The target is a YolD-like protein from Bacillaceae.

Target sequence: MIRDRGTKKWTASFMMPEHIRELKKMMNEANKQPRPVLDEMEIEEMERLLQKSLMQGTLLQVTTWKGGFFNKKVCQVVQIDLVAKTIAFQDELQSKFKTPYFNITSVTEMNSY

Starting minibinder sequence: DNEERRILVEIQEILSDIELRLYEMIMYYRKRGGGSSESARMIAILRAILRIVKAMADIVEEMLEEQ

Co-folded model of the target and the binder:
């Protein structure tokens, strides 16, 4: 905190550190994207594909949203937990991860040639 | 910071595209190779490459979450 000493030339010529931090924070928030709003048909299609993957091992490209950012992964469903509202996935390398329903925003089936 | 985030997002998109192409190649050899030893060797190579790509993607994802 700058103590008032009657010398104002130094203070007026510099941006304060807290202003710089606030500007960086605003720019970071501006880069975040909102979660897309899904209509009922989109939700029903995602549910169909997730269930198909659970029953048949179908590979899916799953798009997740977390904290303002999207991520895409290729995986199959190994468990759907209706109580916890999470889905467990497994990739080709047999690595598993769990994702809340809320974080899933898009599901597409891997193409067959 | 914004520039760093933008670069990290771009890298993440590139790694995701590579991962998708690797999965497509693995599916191709698994479906049309009929279990041949050549298809199995190719799949093993592709899985090794996939491990590298996923490790890089995990690093980028962690860096993005720290921001």
């Amino acid at each position: 905190m700058i103590r008032d000493r009657g010398t104002k030339k130094w203070t007026a010529s510099f941006m304060m550190p807290e202003h710089i931090r606030e500007l960086k924070k605003m720019m970071n928030e501006a880069n975040k994207q909102p979660r897309p709003v899904l209509d009922e048909m989109e939700i029903e299609e995602m549910e169909r594909l997730l269930q198909k993957s659970l029953m048949q091992g179908t590979l899916l490209q799953v798009t997740t949203w977390k904290g303002g950012f999207f991520n895409k992964k290729v995986c199959q469903v190994v468990q759907i937990d209706l109580v916890a509202k999470t889905i467990a996935f497994q990739d080709e390398l047999q690595s598993k991860f769990k994702t809340p329903y809320f974080n899933i925003t898009s599901v597409t089936e891997m193409n067959s040639y | 910071d914004n520039e760093e985030r933008r670069i990290l997002v771009e890298i993440q998109e590139i790694l995701s595209d590579i991962e998708l192409r690797l999965y497509e190649m693995i599916m191709y050899y698994r479906k049309r190779g009929g279990g041949s030893s050549e298809s199995a060797r190719m799949i093993a190579i592709l899985r090794a490459i996939l491990r590298i790509v996923k490790a890089m993607a995990d690093i980028v994802e962690e860096m993005l979450e720290e921001q």

Every structure and every change in binding described here was computed, and none was measured.

## Mutant 1: Gln12Asn

The Gln12Asn mutant's affinity probably rose far above that of the starting sequence. The original binder had no reliable placement on the target, whereas Asn12, in its first helix, hydrogen-bonded to the target's Asn71 and the backbone of Phe70. The shorter side chain may have held its amide at a better distance from this strand. The mutant became the parent sequence.

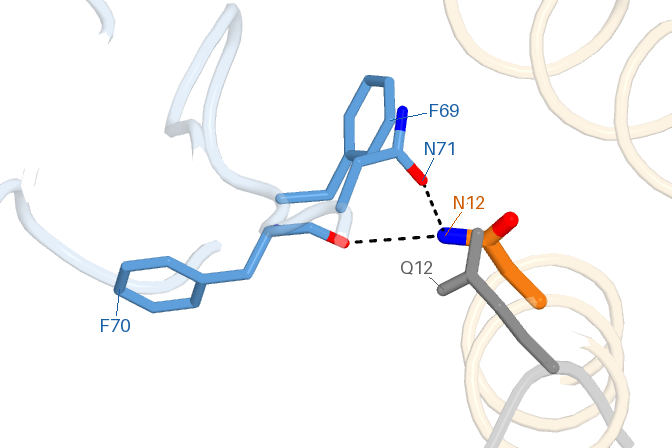
Gln12Asn near Phe70 and Asn71, with the old side chain gray, the new one orange and target residues blue. In every panel, a dashed line is a polar contact in that particular model; some don't hold up in repeat predictions, and the text doesn't count them.

## Mutant 2: Leu64Pro

The Leu64Pro mutant was predicted to lose much of its affinity. Leu64, in the binder's second helix, had rested against the target's Phe69, and with proline the complex could no longer be modelled with confidence. Proline lacks a backbone NH, so it may have distorted the helix as well as removing a hydrophobic contact.

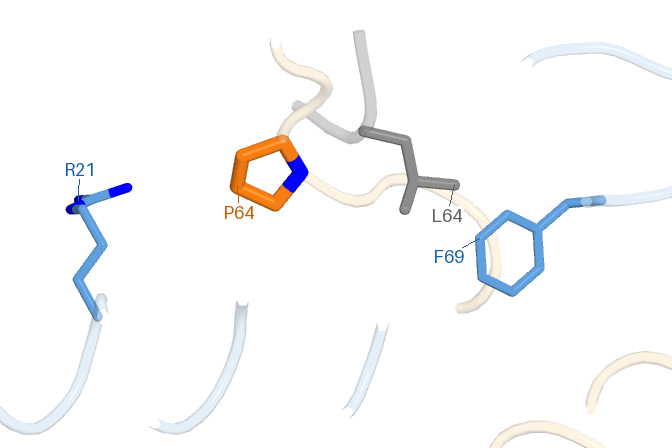
Leu64Pro with the target's Arg21 and Phe69.

## Mutant 3: Glu19Lys and Glu24Asn

With Glu19Lys and Glu24Asn, the modelled binder held the target far less firmly. In the first helix, Glu19 had only grazed the target's Lys72, Lys73 and Val74, and Glu24 its Met110, yet the mutant had no dependable binding position. A new positive charge beside those lysines could have been repelled, though either change might have been responsible.

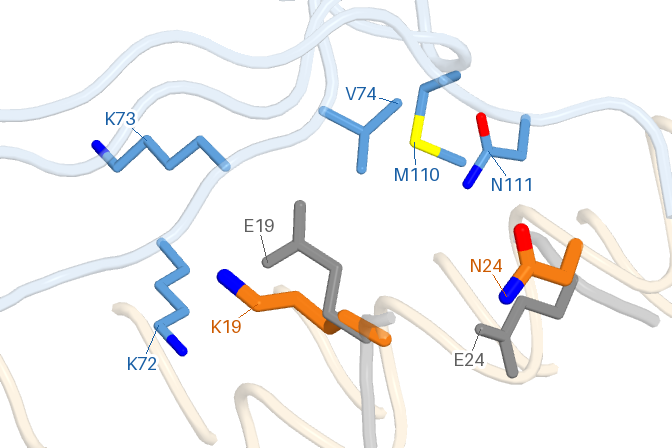
Glu19Lys and Glu24Asn with the target's Lys72, Lys73, Val74 and Met110.

## Mutant 4: Leu20Ala

For the Leu20Ala mutant, binding probably deteriorated sharply. The binder's Leu20 had leaned on the target's Met110, and with alanine no convincing complex emerged. A methyl group was presumably too small to fill that space.

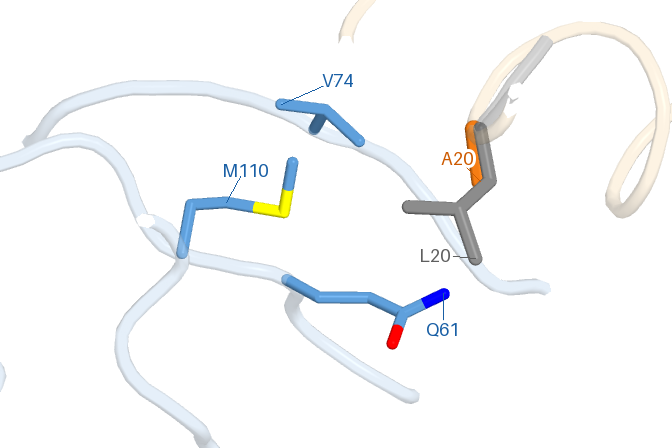
Leu20Ala, laid onto the earlier design's pose, with the target's Gln61, Val74 and Met110.

## Mutant 5: Arg30Lys and Glu65Asp

Here's what Arg30Lys and Glu65Asp did to this binder: they lowered its predicted affinity. Lys30 kept the arginine's salt bridge to the target's Glu92, but the shorter Asp65 only brushed Phe69, which Glu65 had lain against. The binder's Arg47 also lost its hydrogen bond to the Glu92 backbone. Both changes preserved charge, suggesting that side-chain reach or shape mattered at one or both sites.

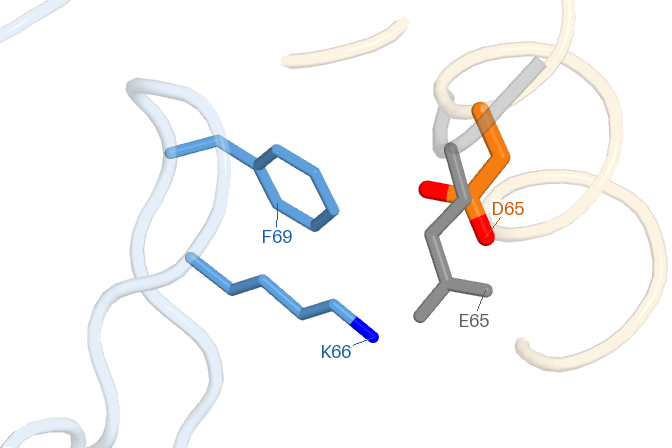
Glu65Asp with the target's Lys66 and Phe69.

## Mutant 6: Arg5Tyr

The Arg5Tyr mutant's affinity probably stayed about level with the parent sequence's. Near the start of the first helix, Arg5 had touched the target's Lys32 and hydrogen-bonded to the Gly67 backbone, while tyrosine settled against Asn31 instead. This looked like an even trade, and arginine was retained.

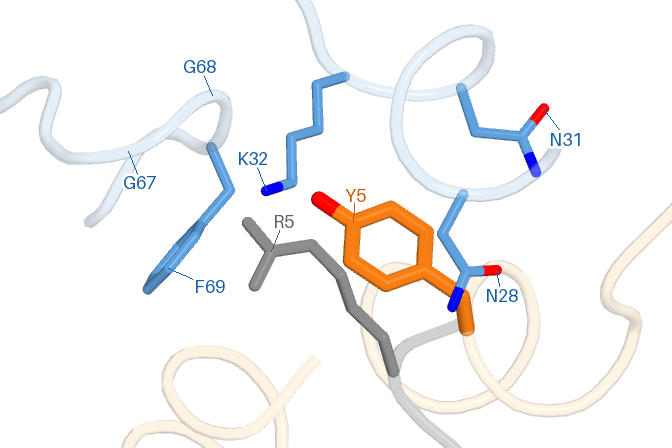
Arg5Tyr with the target's Asn31, Lys32 and Gly67.

## Mutant 7: Leu20Glu

The Leu20Glu mutant was expected to lose a great deal of affinity. As with alanine, replacing the leucine that met the target's Met110 left the binder without a credible placement. Glutamate had more bulk, but its charge was probably a poor match for methionine's nonpolar surface.

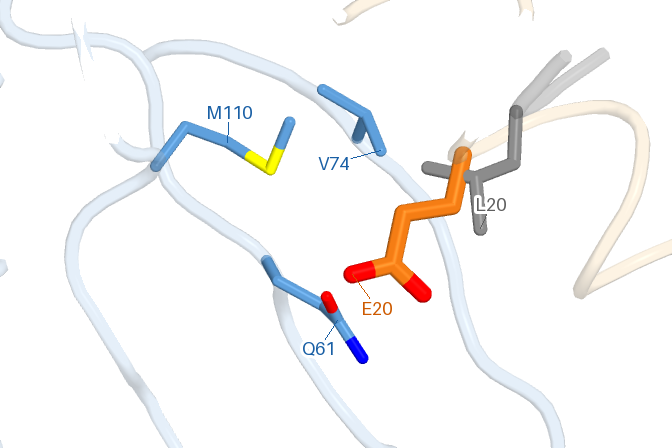
Leu20Glu with the target's Gln61, Val74 and Met110.

## Mutant 8: Leu20Ile and Leu64Val

With Leu20Ile and Leu64Val, the binder was predicted to hold the target more firmly. Ile20 kept the contact with the target's Met110 and added Gln61 and Lys72, while Val64 stayed on Phe69. Elsewhere on the binder, Arg5 and Arg6 met Asn31 and Val9 met Phe69, although Asn12 lost its bond to the Phe70 backbone. Reshaping these side chains while keeping them hydrophobic may have seated the helices better. Neither change was tested alone, and both entered the parent sequence.

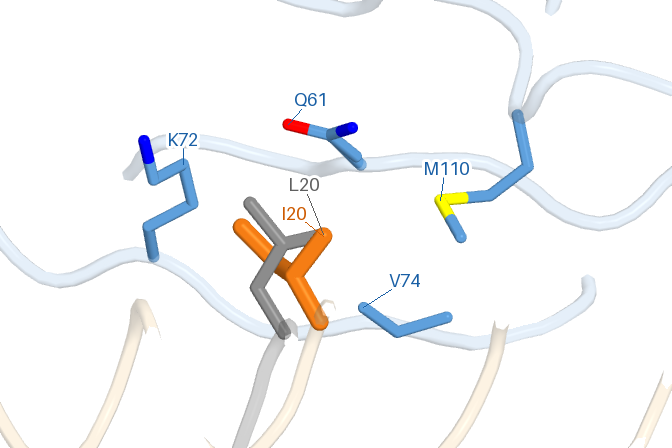
Leu20Ile with the target's Gln61, Lys72 and Met110.

## Mutant 9: Tyr23Phe

For the Tyr23Phe mutant, binding probably deteriorated a great deal. In the first helix, Tyr23 had nestled among the target's Leu59, Val74 and Glu92 and hydrogen-bonded to the backbones of Val74 and Glu92. Phenylalanine lost those bonds and the Leu59 contact, and the binder's Arg5 and Arg6 came away from the target's helix at Asn31. Since only a hydroxyl had been removed, that group probably anchored the ring.

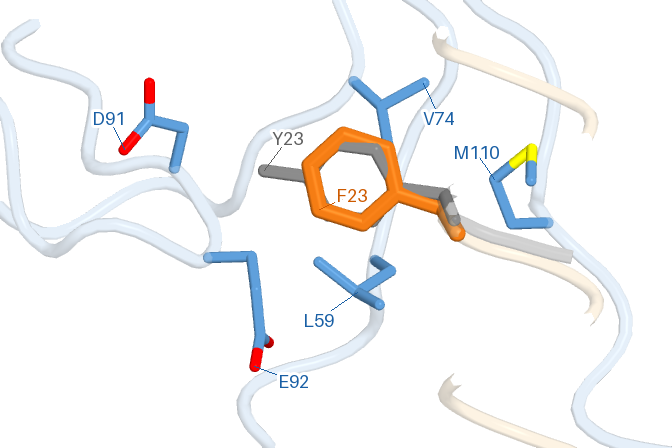
Tyr23Phe with the target's Leu59, Val74 and Glu92.

## Mutant 10: Ala57Arg

Here's what Ala57Arg did to this binder: it raised the computed affinity. Ala57, in the second helix, had made no lasting contact, but arginine reached across to hydrogen-bond with the target's Asn71 and the Lys72 backbone. These bonds apparently outweighed the contacts that the binder's Ile20 lost with Lys72 and its Lys54 lost with Asp91. Arg57 joined the parent sequence.

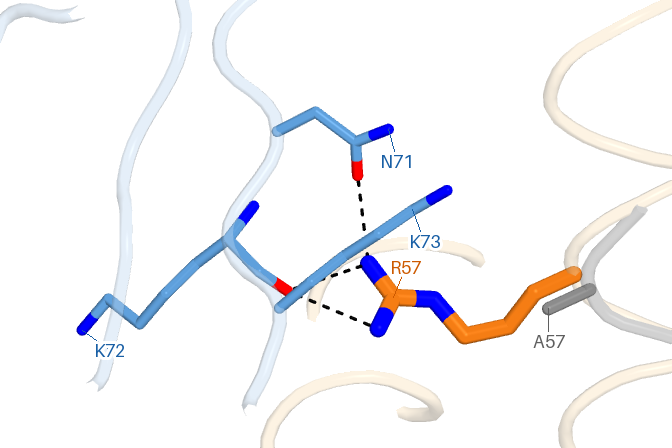
Ala57Arg with the target's Asn71, Lys72 and Lys73.

## Mutant 11: Glu24Asp and Arg47Lys

The affinity of the Glu24Asp and Arg47Lys mutant probably sank far below the parent sequence's. Asp24, like Glu24, only skimmed the target's Met110 and Asn111. In the second helix, Lys47 kept the salt bridge to Glu92 and the contacts with Glu92 and Leu93, but lacked arginine's hydrogen bond to the Glu92 backbone. The binder's Arg5 regained its bond to Gly67. The missing bond may have mattered, but the pair could not show which change was to blame.

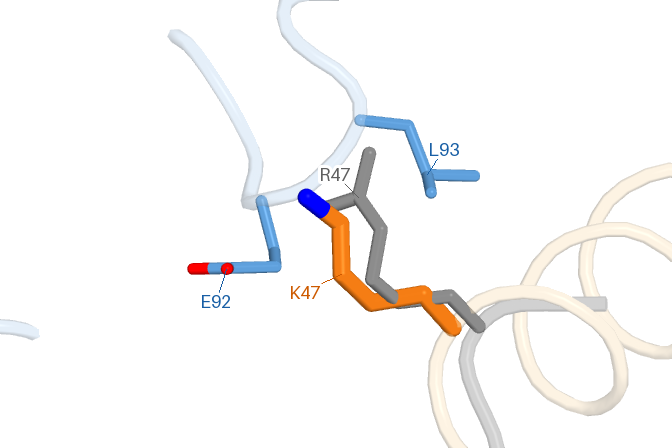
Arg47Lys with the target's Glu92 and Leu93.

## Mutant 12: Glu3Trp and Leu50Tyr

The Glu3Trp and Leu50Tyr mutant was predicted to lose considerable affinity. Binder position 3 made no steady contact either way, and Tyr50 sat against the target's Glu92 and Leu93 as leucine had. The binder's Arg47 slipped off Leu93, while Asn2 and Ile20 picked up the target's Met27 and Val74, respectively. The larger ring may have crowded Arg47, though Trp3 could not be excluded as a cause.

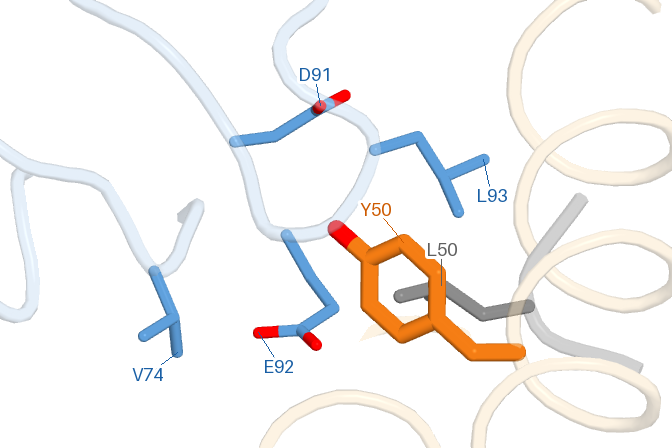
Leu50Tyr with the target's Glu92 and Leu93.

## Mutant 13: Arg30Lys and Val64Asp

With Arg30Lys and Val64Asp, the modelled binder held the target much less firmly. Lys30 again kept the salt bridge to the target's Glu92, but Asp64 abandoned Phe69. The binder's Asn12 also left that ring, Arg5 shifted onto it from Lys32, and Asn2 lost its backbone hydrogen bond to Asn31. A carboxylate suits an aromatic face poorly, making Asp64 a plausible cause, although Lys30 may have contributed.

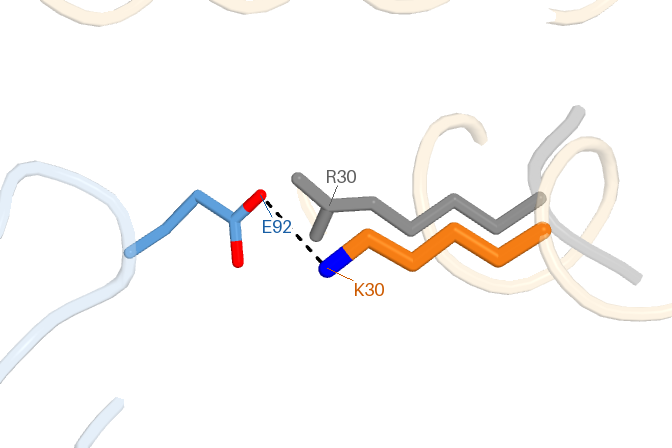
Arg30Lys with the target's Glu92.

## Mutant 14: Glu24Asp

For the Glu24Asp mutant, binding probably deteriorated sharply. Both acids made only glancing contact with the target's Met110 and Asn111, and the binder's Asn2 traded its bond to Asn31 for a contact with Met27. These shifts did not explain so large a drop. The result did mean that Glu24Asp could have accounted for the loss in mutant 11 without Arg47Lys.

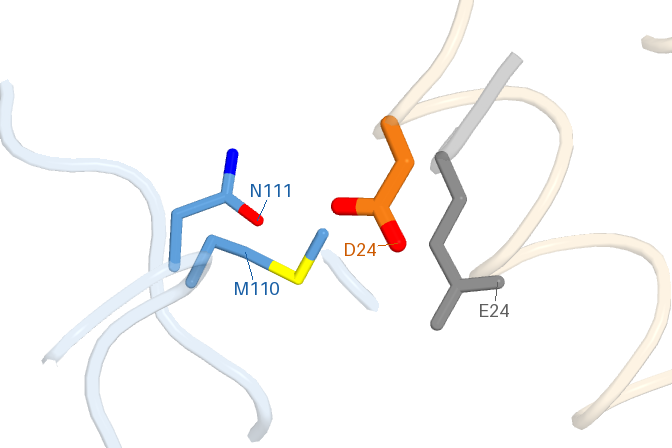
Glu24Asp with the target's Met110 and Asn111.

## Mutant 15: Glu3Tyr and Glu24Asp

Here's what Glu3Tyr and Glu24Asp did to this binder: they greatly lowered its predicted affinity. Tyr3 found no steady partner. The binder's Asp24 and Lys31 now lay against the target's Tyr113, and Asn2 against Met27, but the added contacts did not rescue a design carrying Asp24. Aspartate favors helices less than glutamate does, a cost that contacts would not reveal.

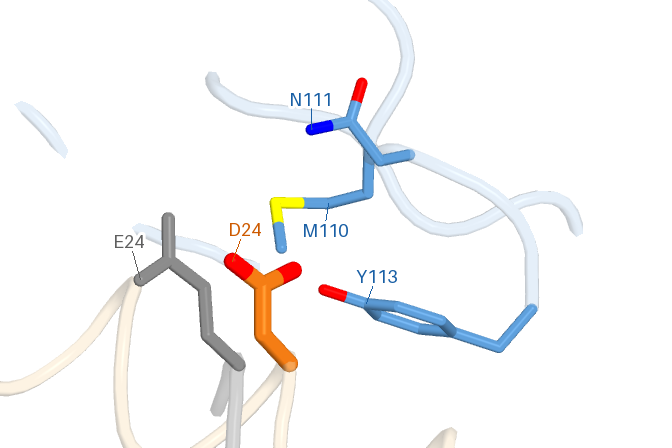
Glu24Asp with the target's Met110, Asn111 and Tyr113.

## Mutant 16: Glu3Met and Arg5Tyr

The affinity of the Glu3Met and Arg5Tyr mutant probably stayed close to the parent sequence's. Met3, like Glu3, did not engage the target, and Tyr5 exchanged arginine's contact with the target's Lys32 for a hydrogen bond to the Gly68 backbone. The binder lost Asn2's bond to Asn31 and the packing of Lys54 on Leu93 and Glu61 on Asn71, apparently at little net cost. Neither change was kept.

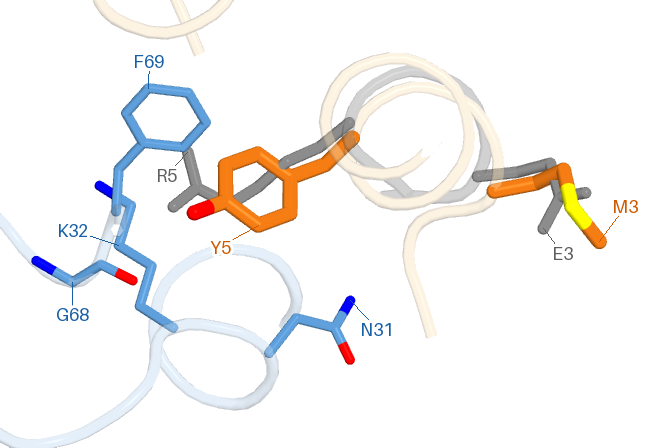
Arg5Tyr and Glu3Met, with the old binder laid onto the new pose, beside the target's Asn31, Lys32, Gly68 and Phe69.

## Mutant 17: Glu19Arg

The Glu19Arg mutant was expected to lose much of its affinity. In the parent sequence, Glu19 hydrogen-bonded to the backbone of the target's Val74, and with arginine the binder's placement became uncertain. Arginine cannot stand in as a hydrogen-bond acceptor, and its charge, like that of Lys19 earlier, may have clashed with the target's nearby lysines.

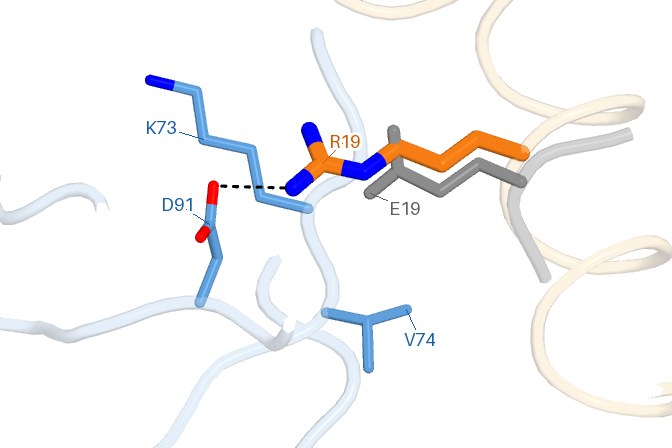
Glu19Arg with the target's Lys73, Val74 and Asp91.

## What this target wants

The best design was mutant 10, which carried Gln12Asn, Leu20Ile, Leu64Val and Ala57Arg. It had a confidently modelled interface and far better predicted binding than the start.

Final sequence: DNEERRILVEINEILSDIEIRLYEMIMYYRKRGGGSSESARMIAILRAILRIVKAMRDIVEEMVEEQ

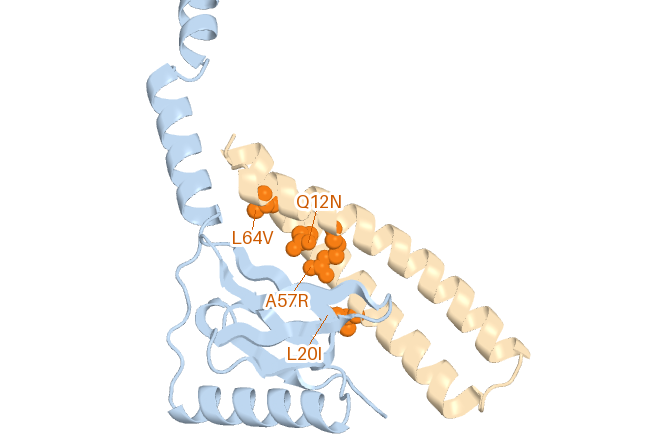
The final complex, with the target pale blue, the binder pale orange and side chains that differ from the start as orange spheres.

The predictions favored polar groups that could reach the target's strand from Asn71 to Val74. On the binder, that meant a short amide at 12, arginine at 57, glutamate at 19 and tyrosine with its hydroxyl at 23, supported by Ser16 and Glu61. They also favored aliphatic side chains at binder positions 20 and 64, with isoleucine against the target's Met110 and valine against Phe69 the best pair tried.

Around the target's Asp91, Glu92 and Leu93, the best model used the binder's Arg30, Arg47 and Lys54 for salt bridges and Leu50 for packing, although none of these was tested alone. Binder position 5 accepted arginine or tyrosine, and position 3 stayed out of the interface.

The predictions argued against a positive charge at binder position 19, a tiny or acidic residue at 20, phenylalanine at 23 and proline at 64. Aspartate at 64 or 65 and tyrosine at 50 were suspect, but appeared only in pairs. Glutamate was also favored over aspartate at 24, even though it hardly touched the target.